# Greasy Strands, Charged Rim: A Nanobody Meets a PemK-like Protein

The target is a PemK-like protein from bacteria, a relative of the toxins found in bacterial toxin–antitoxin systems. The face considered here poses a familiar problem in recognition. Strands and loops offer oily side chains such as I12, L14, F25 and V27, while lysines such as K16, K74 and K94 stand among them. A binder must bury grease against grease without stranding a charge, and still satisfy the lysines.

The binder is a nanobody, whose three variable loops (CDR1, CDR2 and CDR3) do most of the reaching. Each round tries one edit on the current lead. Every structure and every verdict on binding here is computed; nothing has been measured. Residues are numbered sequentially along each chain, not by an antibody scheme.

Target sequence: MSGKITYKQRDIVLTKFPFSNLVDFKVRPVLVLSKNSYNRKYADVIVCAVTSNLEESEYGHTITTASLEEGHLKLTNKIRVDAIANIEQAIIIKKIGCLKSALFNKVLKMIDTLFIDIK

Starting nanobody: QVQLVESGGGLVQAGGSLRLSCAASGFTSGFYLTHWYRQAPGKEREWVAAIDNENSYTHYADSVKGRFTISRDNAKNTVYLQMNSLKPEDTAVYYCNVEIIEGLEPDGAYWGQGTQVTVSS

This is the structural model for those sequences.
């Protein structure tokens, strides 16, 4: 058994996606949103989706390799801040990068606009 | 181009063991997952196990946990599936599959021709 890795806020990770019929295995990139104290305390993390689908989206934020503190992106990607999920850290396969702090703060502000009805 | 060759299949009595091999050639650098799938006659193909090329991640279908072990020899670019305590319901053609991941996207998938495993009661 390999040792446990606790994932950190701003990490971009590859994760296993459960299947309804359990006949295939799918991998998806996600951004870790939950703060480090949450991630150390619980088996789960709160994430949002990362996709190469660049279709117009009010709650999407475009990223490239220049957006990363660590790692590399083959293609331009979009963070979908409205595609939020709770996942177990045990199904995360690998950390592949880390979003720059300044850009992550913009993601947090975009999440605020999603949840706070501000005029 | 990646080519995959499975071997190690055969006929075995229930309770026995077999070790499957998936030898890969024509390699690319980067991160990839190697999977085993199986397909019995008249059934849908079923995922069995996965391992990454860095040996940090392994995962198994519930039906094989505790009986099957996936492993990797990176020097030989070969993935093994050790199958113990075999049951007649494990009878299937076993396929090796490599899924290459570049950045955040799958960059290609490659399949072997399969190797037959037959478990007699």
């Amino acid at each position: 058994m390999s040792g446990k890795i606790t994932y950190k806020q701003r990490d971009i990770v590859l994760t296993k996606f459960p299947f309804s019929n359990l006949v295939d295995f799918k991998v998806r990139p996600v951004l870790v949103l939950s703060k480090n104290s949450y991630n150390r305390k619980y088996a789960d993390v709160i994430v949002c989706a990362v996709t190469s689908n660049l279709e117009e989206s009010e709650y999407g934020h475009t990223i490239t390799t220049a957006s990363l503190e660590e790692g590399h992106l083959k293609l331009t990607n979009k963070i979908r801040v409205d595609a939020i999920a709770n996942i177990e850290q045990a199904i995360i396969i690998k950390k592949i990068g880390c979003l720059k702090s300044a850009l992550f703060n913009k993601v947090l502000k975009m999440i605020d606009t999603l949840f706070i009805d501000i005029k | 181009q990646v080519q995959l060759v499975e071997s190690g299949g055969g006929l075995v009595q229930a309770g026995g063991s077999l070790r499957l091999s998936c030898a890969a050639s024509g390699f690319t650098s980067g991160f990839y997952l190697t999977h085993w799938y199986r397909q019995a006659p008249g059934k849908e193909r079923e995922w069995v196990a996965a391992i990454d090329n860095e040996n940090s991640y392994t995962h198994y279908a519930d039906s094989v946990k505790g009986r099957f072990t996936i492993s990797r020899d990176n020097a030989k670019n070969t993935v093994y599936l050790q199958m113990n305590s075999l049951k007649p319901e494990d009878t299937a053609v076993y396929y090796c599959n490599v899924e290459i991941i570049e950045g955040l996207e799958p960059d290609g998938a490659y399949w072997g021709q399969g190797t037959q495993v037959t478990v007699s009661s």

The starting design has no reliably predicted binding arrangement, so its contacts cannot be read. It is the first lead.

## The middle of CDR3, and CDR1

The first round makes the edit E102Y in CDR3. It is expected to reduce affinity, so the starting design remains the lead. Neither version settles into a trustworthy pose, and contacts cannot explain the result. Tyrosine replaces a flexible acid with a bulky aromatic ring, and that size may be the difficulty.

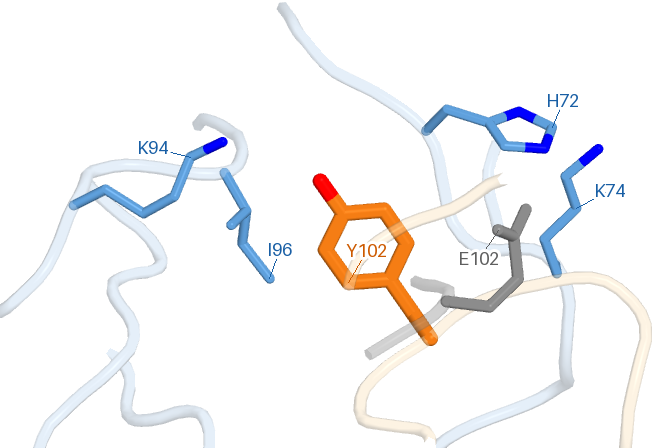
E102Y on the binder, with the old side chain gray, the new one orange and target residues H72, K74, K94 and I96 blue. Only one of the repeated predictions is pictured each time, with dashes for its possible hydrogen bonds; some don't hold up in repeat predictions, and the text doesn't count them.

The next edit, L33Y, moves to CDR1, and it is predicted to weaken binding. The lead is unchanged. Again no dependable pose exists before or after. Leucine is wholly oily, whereas tyrosine is larger and carries a polar hydroxyl; either difference could matter.

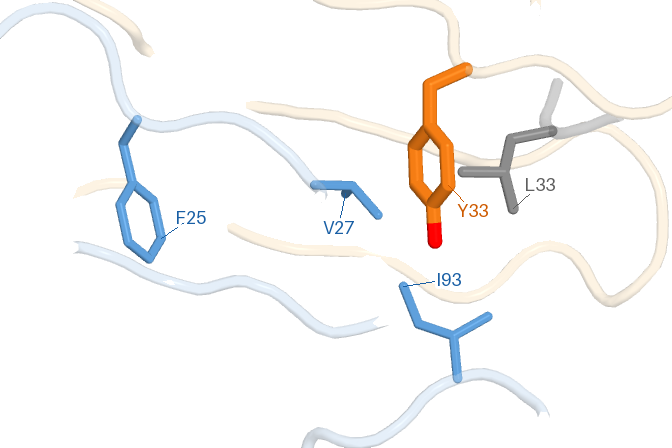
L33Y in CDR1, drawn with target residues F25, V27 and I93.

Back in CDR3, G103L gives the loop's glycine an oily side chain. The edit is predicted to destabilize the complex and is set aside. With no firm pose on either side, the reason stays open, though glycine has no side chain at all and leucine may bring bulk that the position cannot house.

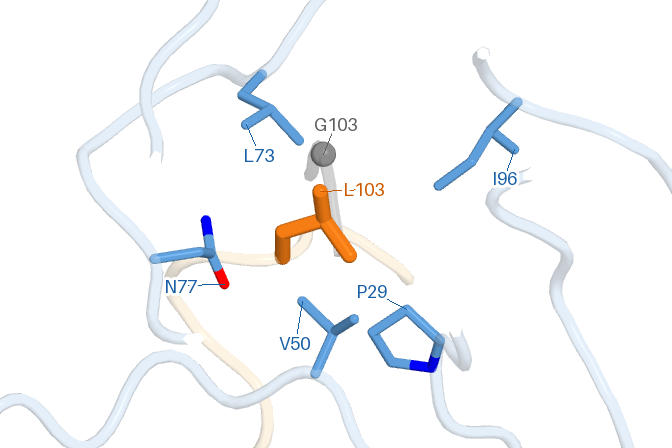
G103L in CDR3, with the old binder laid onto the new pose beside target residues P29, V50, L73, N77 and I96.

E102W then places the largest natural side chain at position 102. It is expected to reduce affinity, and the lead keeps its glutamate. The contacts remain unreadable in both versions. As with tyrosine, a wide aromatic ring is a plausible culprit.

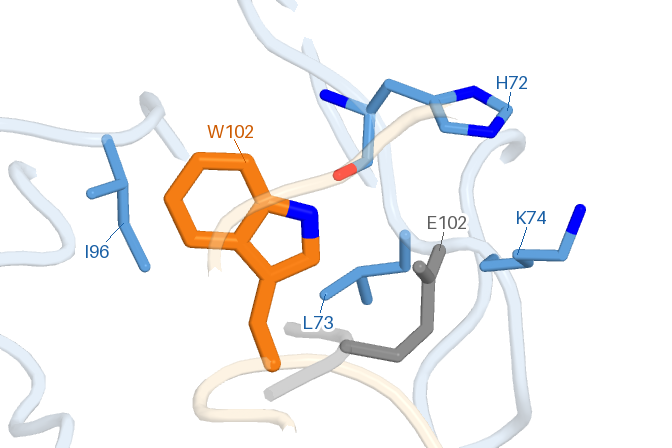
E102W in CDR3, with the old binder laid onto the new pose beside target residues H72, L73, K74 and I96.

## CDR2, and CDR3 around its glycine

In CDR2, E54I exchanges an acid for an oily side chain. This is predicted to weaken binding, and E54 stays. No confident pose shows what either residue touches. One possibility is that the edit discards a negative charge that could attract a lysine on this lysine-bearing face.

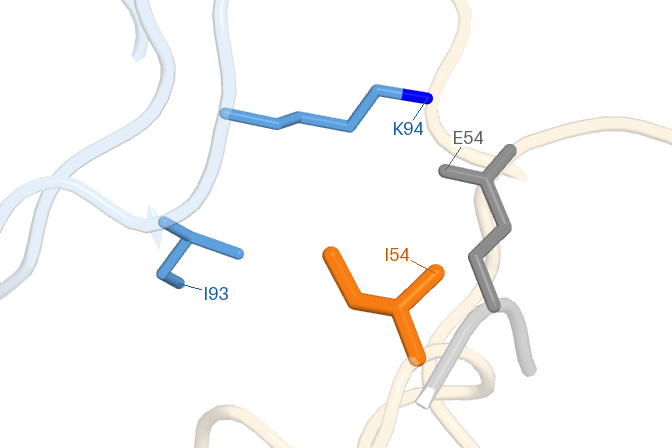
E54I in CDR2, drawn with target residues I93 and K94.

G103P returns to the CDR3 glycine. The complex is predicted to be destabilized, so the lead does not change. The pose is uncertain with either residue. Proline adds a ring and stiffens the backbone, whereas glycine is small and flexible, which may be what the loop needs.

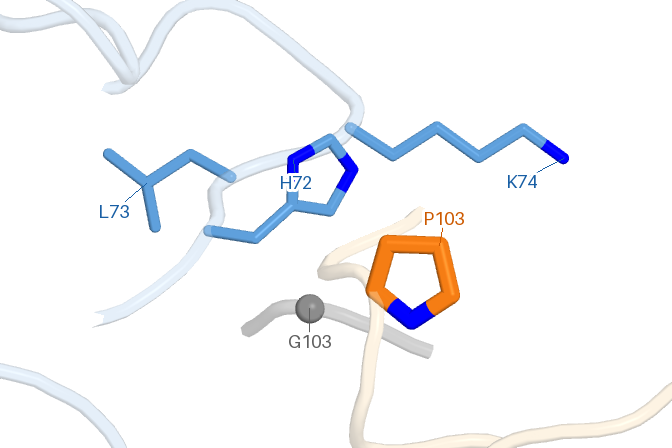
G103P in CDR3, drawn with target residues H72, L73 and K74.

The same position next receives a long acid, G103E. It too is expected to reduce affinity and is not carried forward. A negative charge near lysines sounds attractive, yet it brings no predicted benefit. Without a reliable pose, the simplest inference is that any added side chain is awkward here.

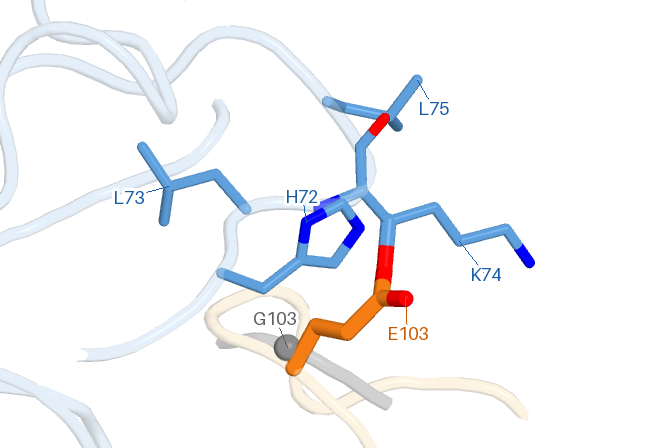
G103E in CDR3, drawn with target residues H72, L73, K74 and L75.

Two residues earlier in the loop, I101E replaces an oily side chain with a charged one. The edit is predicted to weaken binding, leaving I101 in the lead. Neither version has a pose that can be trusted, but a charge is costly to bury, and position 101 may face an oily part of the target.

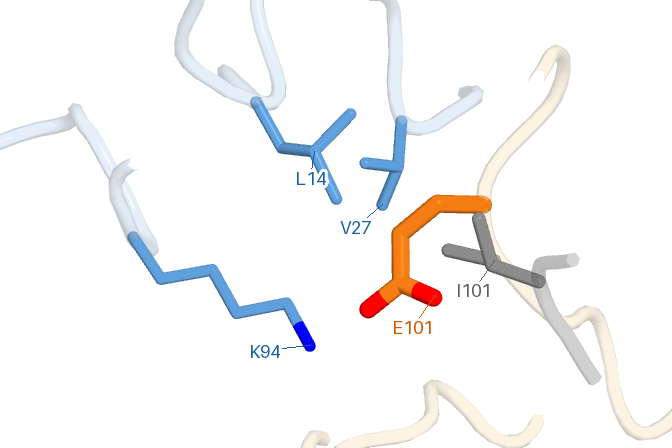
I101E in CDR3, drawn with target residues L14, V27 and K94.

## Positions 101 and 102

I101F keeps position 101 oily but makes it aromatic and larger. It is expected to enhance affinity greatly, and it becomes the current lead. Where I101 had no readable contacts, F101 sits in a confident pose against the target's L14 and V27. The broad, nonpolar ring probably suits these two oily strand residues.

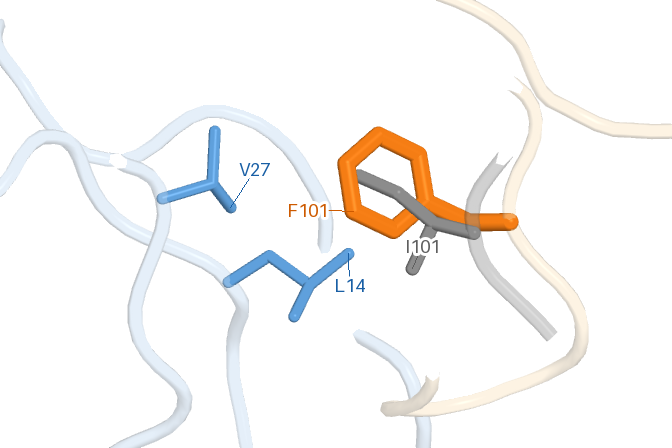
I101F in CDR3, drawn with target residues L14 and V27.

With a pose to read, E102D shortens the neighboring acid by one carbon. It is predicted to leave binding about the same, and the lead retains E102. The glutamate lies against the target's K74 and forms a salt bridge with it; the aspartate still touches K74 but loses that salt bridge. The charge pairing therefore seems to add little to the prediction.

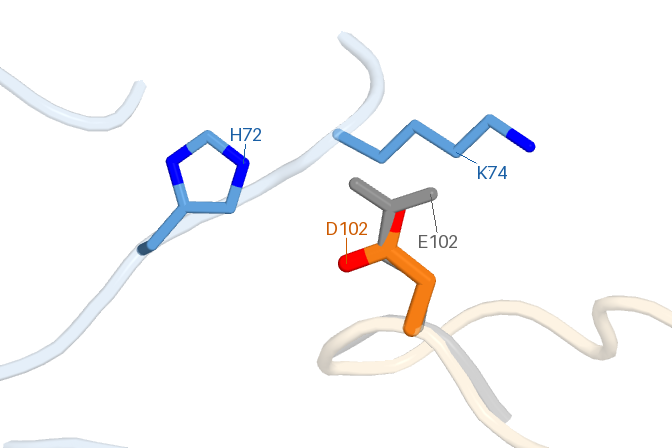
E102D in CDR3, drawn with target residues H72 and K74.

## CDR2 against the target's F25, with CDR3 alongside

Y57F removes a single hydroxyl from a CDR2 side chain. The edit is predicted to strengthen binding and joins the lead. Y57 makes only fleeting contact with the target's I92, whereas F57 nestles against F25, I91, I92 and I93. Shedding a polar group probably makes the ring more at home among these oily residues.

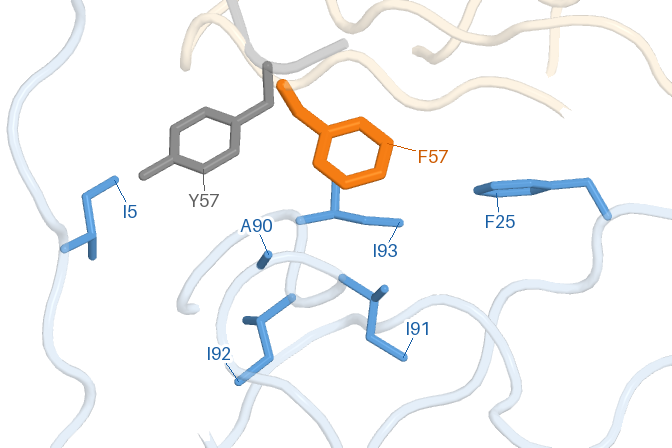
Y57F in CDR2, drawn with target residues I5, F25, A90, I91, I92 and I93.

G103S tests the smallest polar side chain at the CDR3 glycine. It is predicted to destabilize the complex severely, so G103 is kept. The glycine grazes the target's L14 and I96; the serine instead rests against K74. Even this small addition may disturb a spot that has no room for a side chain.

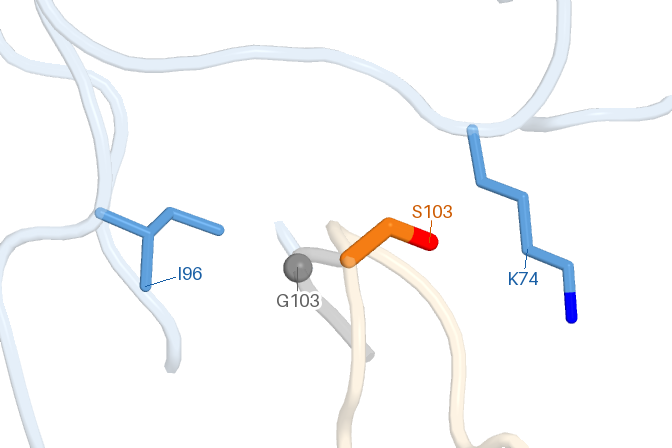
G103S in CDR3, drawn with target residues K74 and I96.

A50W, in CDR2, swaps a very small side chain for a very large one. It is expected to reduce affinity drastically, and the lead keeps its alanine. A50 sits against the target's F25, but with W50 the confident pose disappears altogether. The likely reason is size: tryptophan may be too big for the space alanine fills.

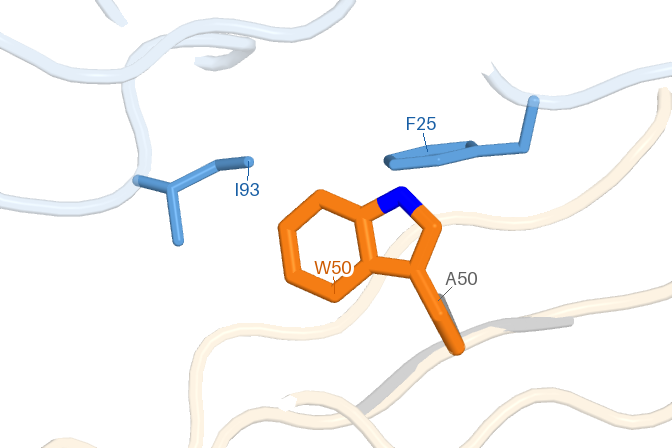
A50W in CDR2, with the variant laid onto the earlier design's pose beside target residues F25 and I93.

## CDR3 at positions 104 and 102

L104F trades one oily side chain for a larger, aromatic one. It is predicted to weaken binding, and L104 remains. Leucine touches the target's I12, P29, L73 and I96; phenylalanine keeps all four and adds V50. The contact list thus gives no reason for the loss, though the extra bulk may fit less comfortably.

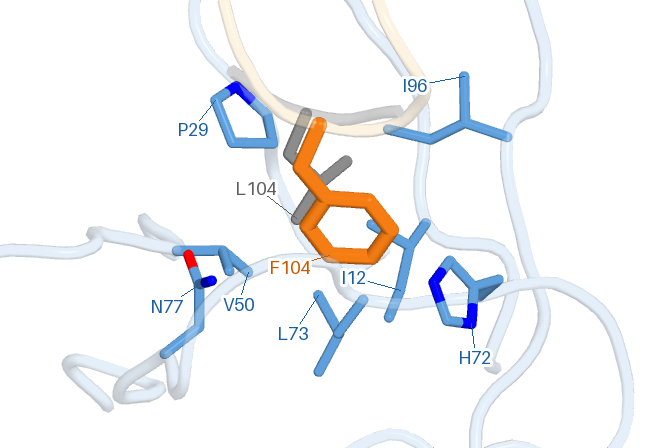
L104F in CDR3, drawn with target residues I12, P29, V50, H72, L73, N77 and I96.

E102Q removes the charge from position 102 while nearly preserving its size. Predicted binding is essentially unaltered, and the lead stays as it is. Both side chains lie against the target's K74. That fits the idea that contact with the lysine can continue without a full negative charge.

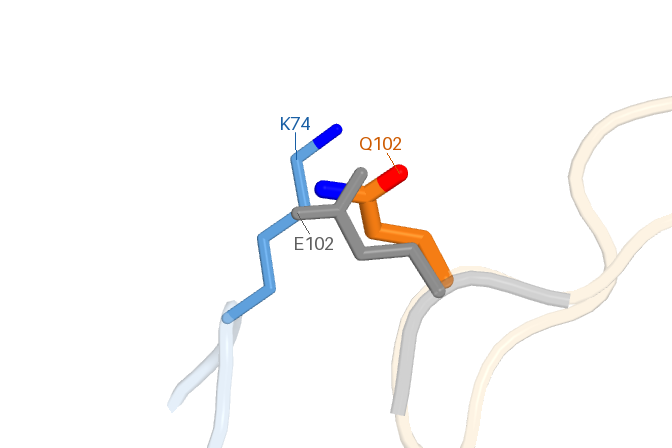
E102Q in CDR3, drawn with target residue K74.

## CDR2 position 57, the end of CDR1, and position 102

F57T replaces the CDR2 ring with a small, partly polar side chain. The complex is expected to be destabilized, so F57 stays in the lead. The phenylalanine's contacts with the target's F25, I91, I92 and I93 all vanish, and T57 holds no lasting contact of its own. Threonine is probably too small and too polar to replace the ring.

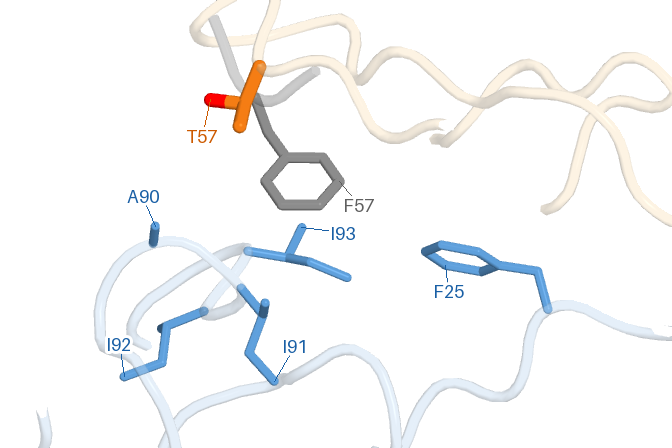
F57T in CDR2, drawn with target residues F25, A90, I91, I92 and I93.

H35I, in CDR1, exchanges a polar ring for an oily branched chain. It is predicted to strengthen binding and becomes part of the lead. Both residues rest against the target's F25, where isoleucine's nonpolar character is probably the better match. Elsewhere, binder E44 gains contact with the target's V23, while binder Y37 loses a hydrogen bond to D24.

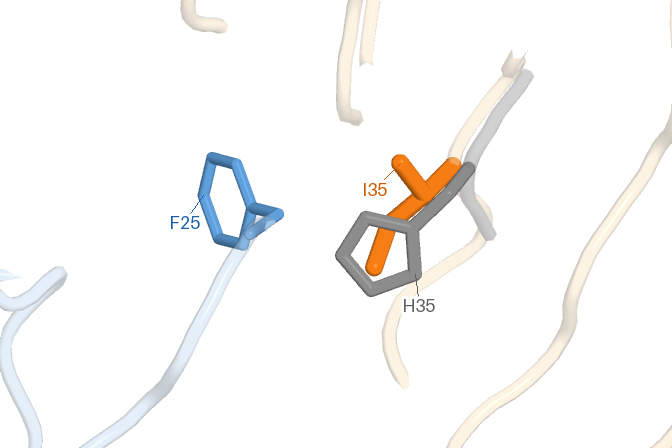
H35I in CDR1, drawn with target residue F25.

E102Q is now repeated on this altered lead. Once more it is predicted to make little difference, and E102 is retained. Glutamate and glutamine alike lie against the target's K74, so the near-equivalence of the two holds in the new context.

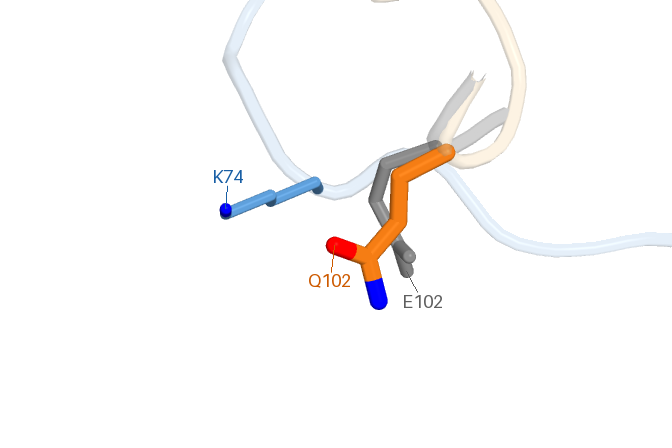
E102Q on the newer lead, drawn with target residue K74.

The overall best design carries I101F/Y57F/H35I, and its affinity is predicted to be far better than that of the starting nanobody.

Final nanobody: QVQLVESGGGLVQAGGSLRLSCAASGFTSGFYLTIWYRQAPGKEREWVAAIDNENSFTHYADSVKGRFTISRDNAKNTVYLQMNSLKPEDTAVYYCNVEIFEGLEPDGAYWGQGTQVTVSS

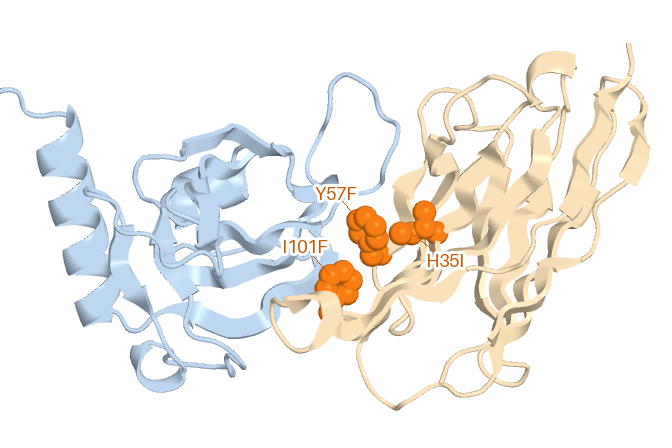
The whole final complex, with the target pale blue, the binder pale orange and the side chains that differ from the start shown as orange spheres.

## What this target wants from a binder

The predictions favor an oily core with a charged rim. At position 101 they favor a large aromatic: phenylalanine meets the target's L14 and V27, while isoleucine and especially glutamate are less suitable. At 57, phenylalanine is preferred to both tyrosine and threonine, so the ring and its lack of a hydroxyl both appear to count. At 35, isoleucine is favored over histidine against F25.

Oily does not mean as large as possible. Position 50 calls for something small beside F25, and leucine is preferred to phenylalanine at 104, where it reaches I12, P29, L73 and I96. Leucine also outdoes tyrosine at 33, which touches I93 in the final model. Position 103 is best left as glycine: leucine, proline, glutamate and serine are all predicted to be worse.

Around the rim, E54 forms a salt bridge with the target's K94, and isoleucine is a poor substitute. Position 102, beside K74, is more forgiving: glutamate, aspartate and glutamine are nearly interchangeable, but tyrosine and tryptophan are best avoided. The framework contributes too, with R45 pairing with D24 and W47 lying against K16, L22 and F25, though neither was varied.

Some doubt remains. The edits at 33 and 54, the aromatics at 102 and most of those at 103 were judged before any confident pose existed, so their explanations are the least secure.